Mutating a nanobody against bacterial 7-alpha-hydroxysteroid dehydrogenase

The target, 7-alpha-hydroxysteroid dehydrogenase: MLEGGGGRESPDQISVDTIERDFHLNVFAAWRLCQLVAPHMNKAGYGSIINISSMSSINKSPAMSGYASSKAALNHMVANLAHDFGPNIRINAVGPGAIRTAALEKVLKPEIEKRMLSHTPLQRLGEPEDIARAVLFFASPISSWISGQTLFVNGGGVQTLD

The starting nanobody: EVQLVESGGGVVQPGGSLRLSCAASGFTVSDALMSWVRQAPGKGPEWVSSIHPLVDLTLYADSVKGRFTISRDNSKNTLYLQMNSLRPEDTALYYCAKEALFGPGGIEYSSQGTLVTVSS

The two are predicted to dock like this:
């Protein structure tokens, strides 16, 4: 059932408007943000751009092709733009797995959580703080030799609800 | 506490105009991905329009392009939908939503809805 971006629809039923919306929100907006911030980062002599991708970008799941394709495109955009933004600016992405968000809380039930955890080696759902720490890692000088990469933050798991 | 309170619905003749408002509290509208969604009688929800928080990007469903305009007023923390050239098929319950910009997506919060009826 569609509930905004990232919902499921059969590929033969999904409107092109929905697919277009996914690409605008997940790829074109991210590209535009890069354009807006890069001059300021170049003036400062350094910068780190961190995009939010998803495990959906590499997972294979029915009825997710539009959203998943947009996140895969974002990963490739990041990889390529690293060559345009170096040497001053690093650009990377964080790809969350199953994270306990406000949207998830509305539909989360014990049986759904059990299924998600059966595929998650670290045996818990992620929290927004888990993602925030990965973002901090990329923002920090401790990641200064890392650009063009997508880091999946998923507890070792393959499930996603994004 | 996040709240969204909409207003501006009503009855209008075909070809008429209405402006919907959605006052937000508990967060800053300009920092959020905000959307309008409508649900016609007996049908499922239909996305209408979105406005991106960080770029000059507004998006519209094909069925409303050229007739509807989404906007926001940051000083009033309010989202708007200007609806022109209304048609009977625009009759629906309209509600505003704060969507997840990151993570699994979907509607985080929504208003209760305001009825728009387009009939002669």
């Amino acid at each position: 059932m569609l509930e905004g971006g990232g919902g499921r629809e059969s590929p033969d039923q999904i409107s092109v408007d929905t697919i277009e919306r996914d690409f605008h929100l997940n790829v074109f907006a991210a590209w535009r943000l890069c354009q807006l911030v890069a001059p300021h980062m170049n003036k400062a002599g350094y910068g780190s751009i961190i995009n939010i991708s998803s495990m959906s970008s590499i997972n294979k799941s029915p009825a997710m092709s539009g959203y998943a394709s947009s996140k895969a495109a974002l990963n490739h955009m990041v990889a390529n733009l690293a060559h345009d933004f170096g040497p001053n600016i690093r650009i990377n992405a964080v790809g969350p797995g199953a994270i306990r968000t406000a949207a998830l809380e509305k539909v989360l039930k014990p049986e759904i959580e059990k299924r998600m955890l059966s595929h998650t080696p670290l045996q818990r759902l992620g929290e927004p703080e888990d993602i925030a720490r990965a973002v901090l890692f990329f923002a920090s000088p401790i990641s200064s030799w890392i650009s063009g990469q997508t880091l999946f933050v998923n507890g070792g798991g393959v499930q996603t609800l994004d | 506490e996040v709240q969204l309170v909409e207003s501006g619905g009503g009855v209008v003749q075909p070809g008429g105009s209405l402006r919907l408002s959605c006052a937000a509290s508990g967060f800053t509208v300009s920092d959020a991905l905000m959307s309008w969604v409508r649900q016609a009688p007996g049908k499922g929800p239909e996305w209408v329009s979105s406005i991106h928080p960080l770029v000059d990007l507004t998006l519209y469903a094909d069925s409303v392009k050229g007739r509807f305009t989404i906007s926001r007023d940051n000083s009033k923390n309010t989202l708007y939908l200007q609806m022109n050239s209304l048609r009977p098929e625009d009759t629906a319950l309209y509600y505003c939503a704060k969507e997840a910009l990151f993570g699994p997506g979907g509607i985080e919060y929504s208003s209760q809805g305001t009825l728009v009826t387009v009939s002669s």

The target site combines an N-terminal loop (M1, L2, G4 to G6), helical residues between D17 and L36, the strand residue I52, and helical Y67, K71 and K106. Numbering runs sequentially along each chain and follows no antibody scheme. All mutations are in the binder. Every structure here is a computed model, and every binding outcome a prediction rather than a measurement.

1. Does F102->Y make the modelled association less stable? No, it is predicted to be more stable, and the mutant becomes the best design so far. The starting nanobody has no reliable placement, whereas Y102 rests against target I52. Tyrosine adds a hydroxyl to the ring, but without an earlier pose to compare, why that helps is unclear.

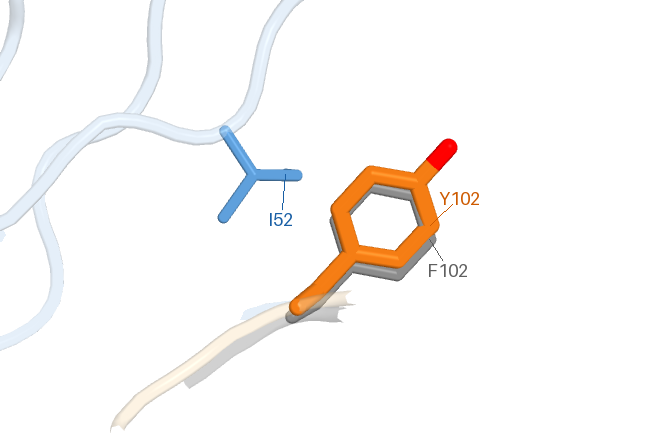
F102->Y beside target I52, with the old side chain gray, the new one orange and target residues blue. In every panel, a dashed line is a polar contact in that particular model; a bond that most other predictions lack is treated as absent in the text.

2. Is P104->F better, worse or the same for binding, compared with the best design so far? Far worse, by prediction. P104 lies against target D162, and the mutant has no dependable pose. Proline restricts the backbone, so it may hold this binder loop in a useful shape.

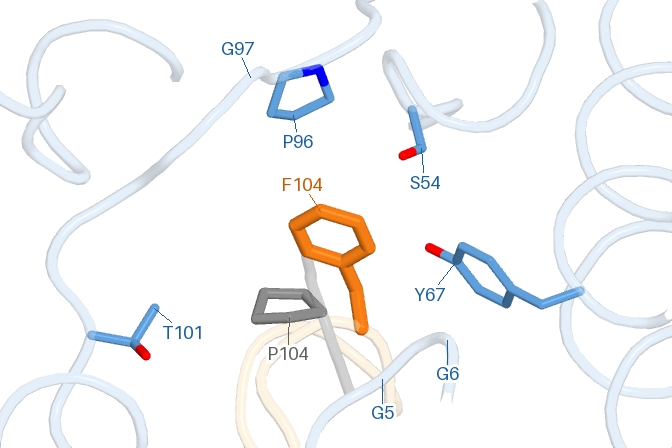
P104->F with target G5, G6, S54, Y67, P96, G97 and T101.

3. Is the L54->F mutant predicted to bind more strongly? No, much more weakly. Binder L54 meets target L33, leucine against leucine, and with phenylalanine the placement becomes uncertain. Both are hydrophobic, so size or shape is the likelier problem.

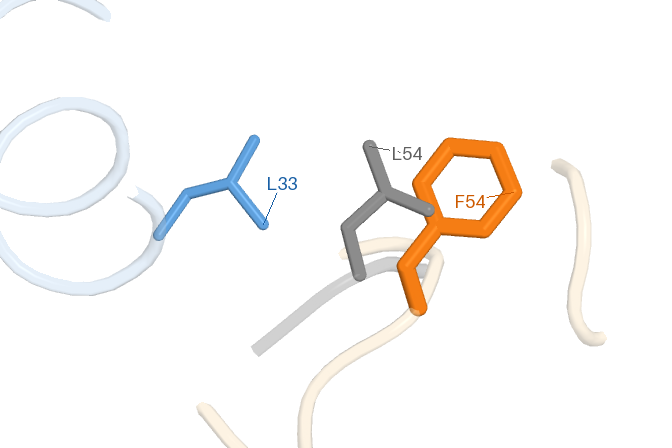
L54->F laid onto the earlier design's pose, beside target L33.

4. Does L57->H make the association less stable? Yes, far less stable in the model. L57 sits against target H24, while the histidine mutant cannot be placed with confidence. A polar ring may be a poor substitute for a nonpolar chain here.

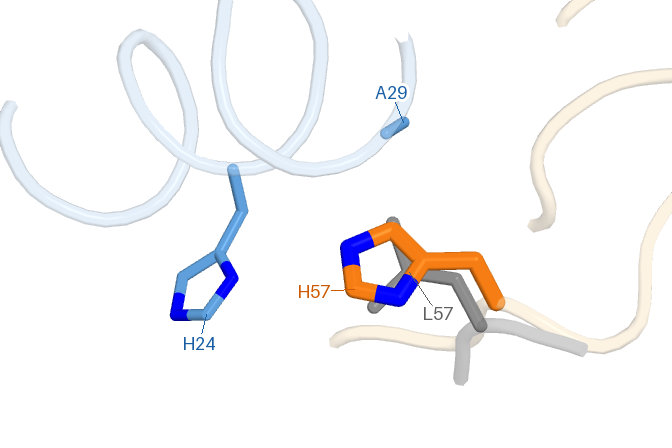
L57->H with target H24 and A29.

5. Is P104->R/E108->D better, worse or the same for predicted binding? Far worse. Beforehand, P104 contacts target D162 and the backbone of E108 hydrogen-bonds to target K106; afterward, no clear pose emerges. Arginine near an aspartate looks attractive, but no such pairing is established, and the two mutations' effects cannot be separated.

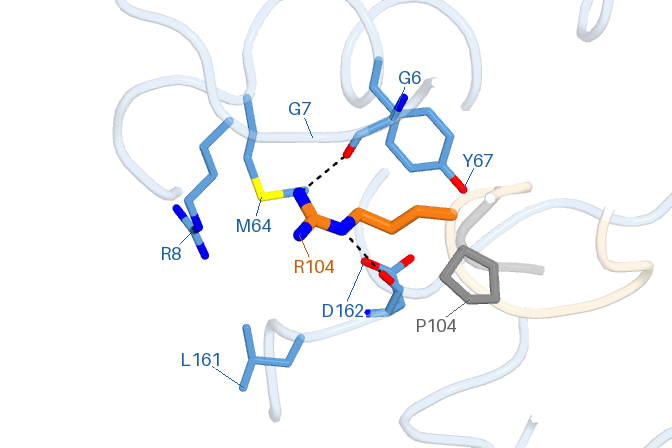
P104->R with target G6, G7, R8, M64, Y67, L161 and D162.

6. Is L54->F/G106->P expected to bind more strongly? No, more weakly. L54 leans on target L33 and G106 grazes target G5, but the mutant's position is unresolved. L54->F is already harmful alone, so this says little about proline at 106.

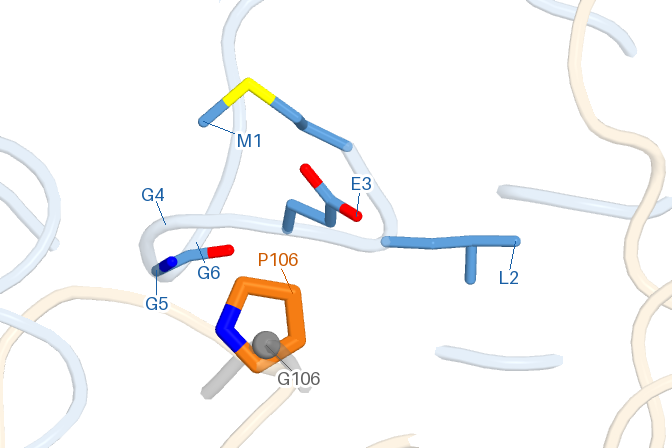
G106->P laid onto the earlier design's pose, with target M1 through G6.

7. Does P104->Y destabilize the association? Yes, predicted stability falls. The arrangement with P104 against target D162 gives way to an uncertain one. As with phenylalanine, an aromatic side chain seems unable to stand in for the compact proline.

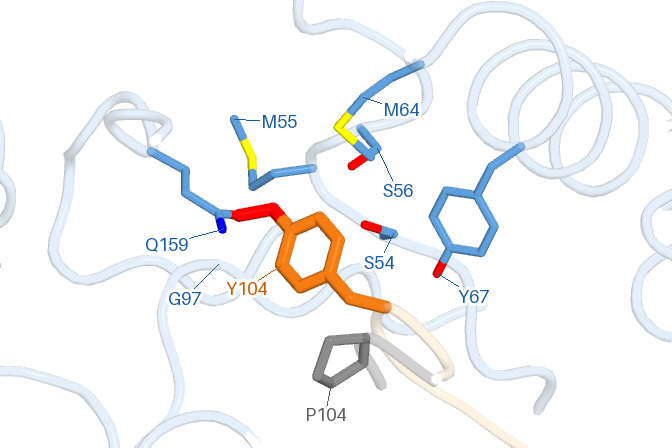
P104->Y with target S54, M55, S56, M64, Y67, G97 and Q159.

8. Is G106->Y better, worse or the same for binding? Better, the model predicts, and it is kept. Glycine only brushes target G5, whereas tyrosine lies along G5 and G6, whose exposed backbone may suit a flat ring. Nearby, binder P104 gains contact with target Y67, while binder G103 loses its backbone hydrogen bond to that residue.

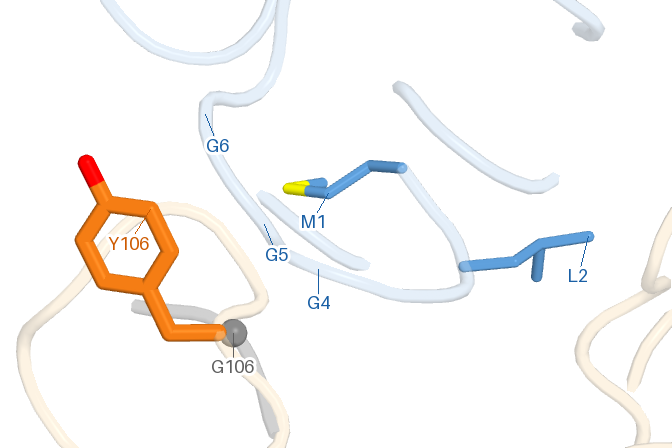
G106->Y with target M1, L2, G4, G5 and G6.

9. Is the L57->M mutant predicted to bind more strongly? Yes, and it is carried forward. Leucine contacts target H24; methionine keeps that contact and also reaches F28 and A29. Its longer, flexible, nonpolar chain probably follows this helical surface better than branched leucine or polar histidine.

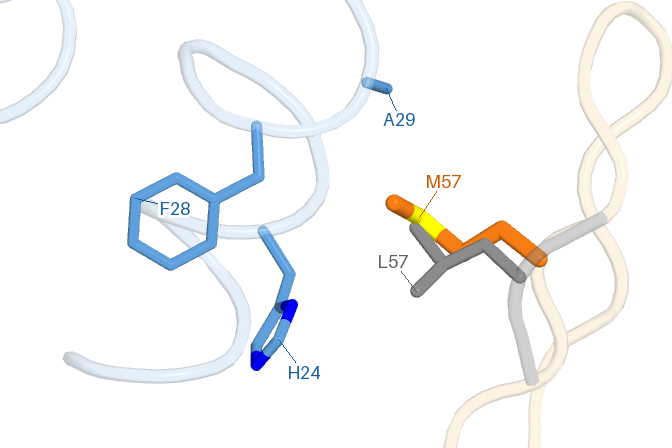
L57->M with target H24, F28 and A29.

10. Does Y102->F/P104->F make the association less stable? Yes, computed stability drops sharply. In the best design so far, Y102 contacts target I52 and hydrogen-bonds through its backbone to Y67 and K71, while P104 nestles against target G6, Y67 and D162. The double mutant has no trustworthy pose, and this comparison alone cannot assign the blame.

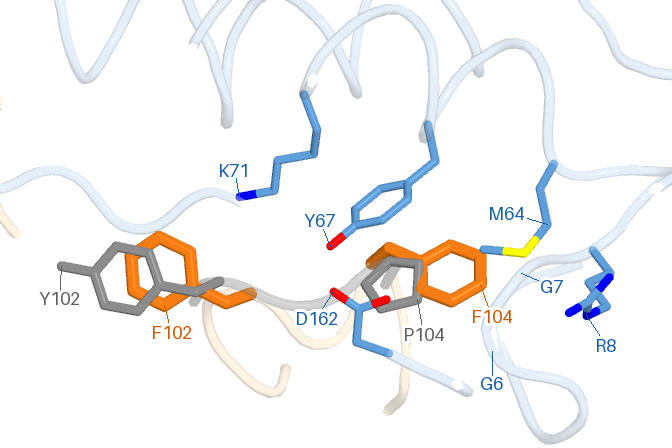
Y102->F/P104->F with target G6, G7, R8, M64, Y67, K71 and D162.

11. Is P104->F alone better, worse or the same as the best design so far? Far worse for predicted binding, so it could account for the preceding loss. Phenylalanine keeps contact with target G6 and Y67, trades D162 for M64, and adds a backbone-to-backbone hydrogen bond with G6. These plausible contacts do not explain the drop; losing proline's constraint might.

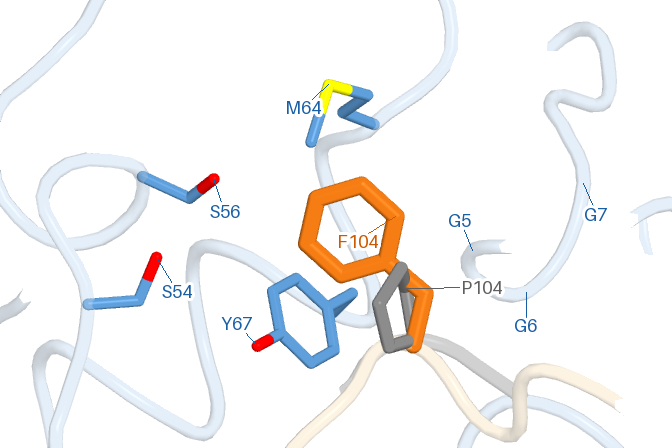
P104->F with target G5, G6, G7, S54, S56, M64 and Y67.

12. Is Y102->F/Y106->T predicted to bind more strongly? Yes, and both mutations are kept. F102 retains the contact with target I52 and the backbone hydrogen bond to K71, but loses the bond to Y67. Y106 touches target G5, G6, A103 and D162 and hydrogen-bonds to the D162 backbone, whereas T106 merely skims target M1. Thinner contacts do not explain the gain, and neither mutation can be credited alone.

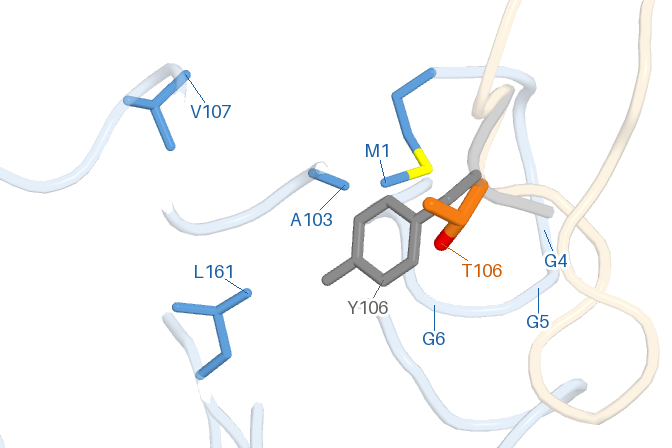
Y106->T with target M1, G4, G5, G6, A103, V107 and L161.

13. Does I107->Y make the modelled complex less stable? Yes, much less. Isoleucine presses against target L2, while tyrosine meets E3 and G4 and the pose shifts. Binder F102 picks up target P96, I99 and I131 but loses its bond to K71, and binder P104 leaves target L25 and N26. The larger, more polar ring may fit poorly against the target's leucine.

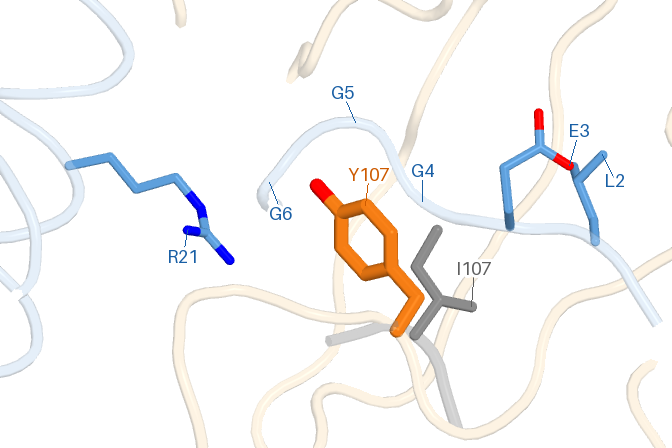
I107->Y with target L2 through G6 and R21.

14. With T106 in the binder, is P104->F better, worse or the same? Predicted binding is again far worse. Proline now rests on target L25 and N26, and the mutant has no convincing placement. The penalty persists as the neighbors change, which suggests that proline matters for the loop's own shape.

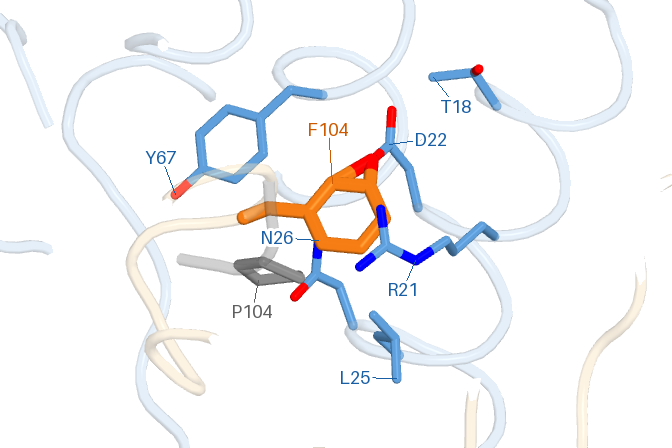
P104->F with target T18, R21, D22, L25, N26 and Y67.

15. Is E108->D expected to strengthen binding? No, it is predicted to weaken it. Glutamate scarcely reaches target K106; aspartate contacts target A102, hydrogen-bonds to the A103 backbone and bonds through its own backbone to K106. Binder F102 gains target P96, I99 and T101 but loses its K71 bond, and binder P104 loses target L25 and N26. The charge is unchanged, so the shorter chain may be drawing the loop away from more useful contacts.

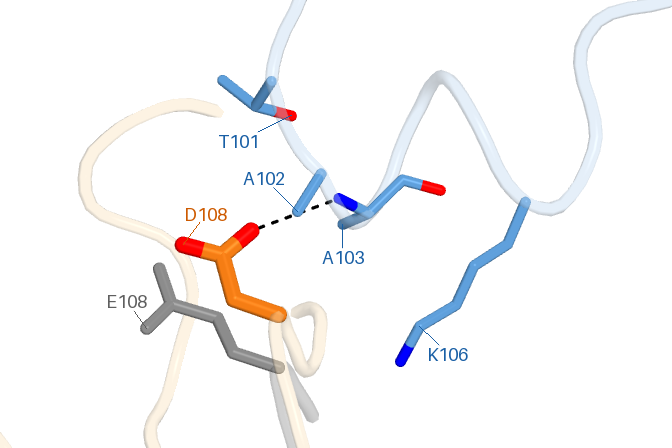
E108->D with target T101, A102, A103 and K106.

16. Does E99->Y make the association less stable? Yes, the prediction is far less stable. E99 forms a salt bridge with target R21, and the mutant's pose is uncertain. Losing the charge pair is a likely cause, though tyrosine's bulk may contribute.

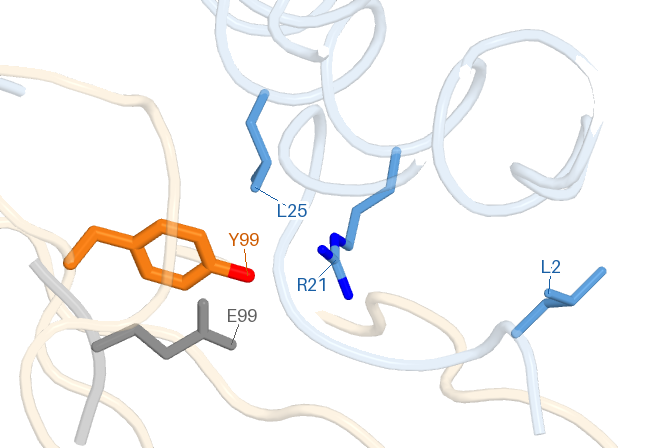
E99->Y with target L2, R21 and L25.

The best design overall is mutant 12: EVQLVESGGGVVQPGGSLRLSCAASGFTVSDALMSWVRQAPGKGPEWVSSIHPLVDMTLYADSVKGRFTISRDNSKNTLYLQMNSLRPEDTALYYCAKEALFGPGTIEYSSQGTLVTVSS

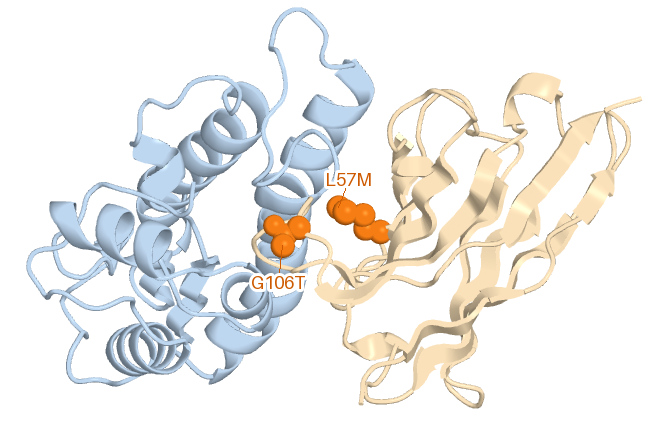
The final complex, with the target pale blue, the binder pale orange and side chains that differ from the start as orange spheres.

Since position 102 returns to phenylalanine, the net change is L57->M/G106->T. This design is predicted to bind far better than the start, with moderate confidence in its interface.

The predictions favor largely nonpolar cover for the target's helical surface. Flexible M57 spans target H24, F28 and A29. Around it, the unmutated binder residues L33 and L59 meet target L25, H52 meets target A29, and V55 meets target A29, R32 and L33. Target L2 is gripped by binder V37, W47 and I107, and shares a backbone hydrogen bond with binder G105.

In the binder's long loop, the predictions favor an acid at 99 facing target R21, an aromatic ring at 102 on target I52, proline at 104, an aliphatic chain at 107 and glutamate over aspartate at 108. Position 106 accepts tyrosine or, alongside F102, threonine. They argue against histidine at 57 and the aromatic replacements tried at 54, 99, 104 and 107, even where a larger ring brings new contacts.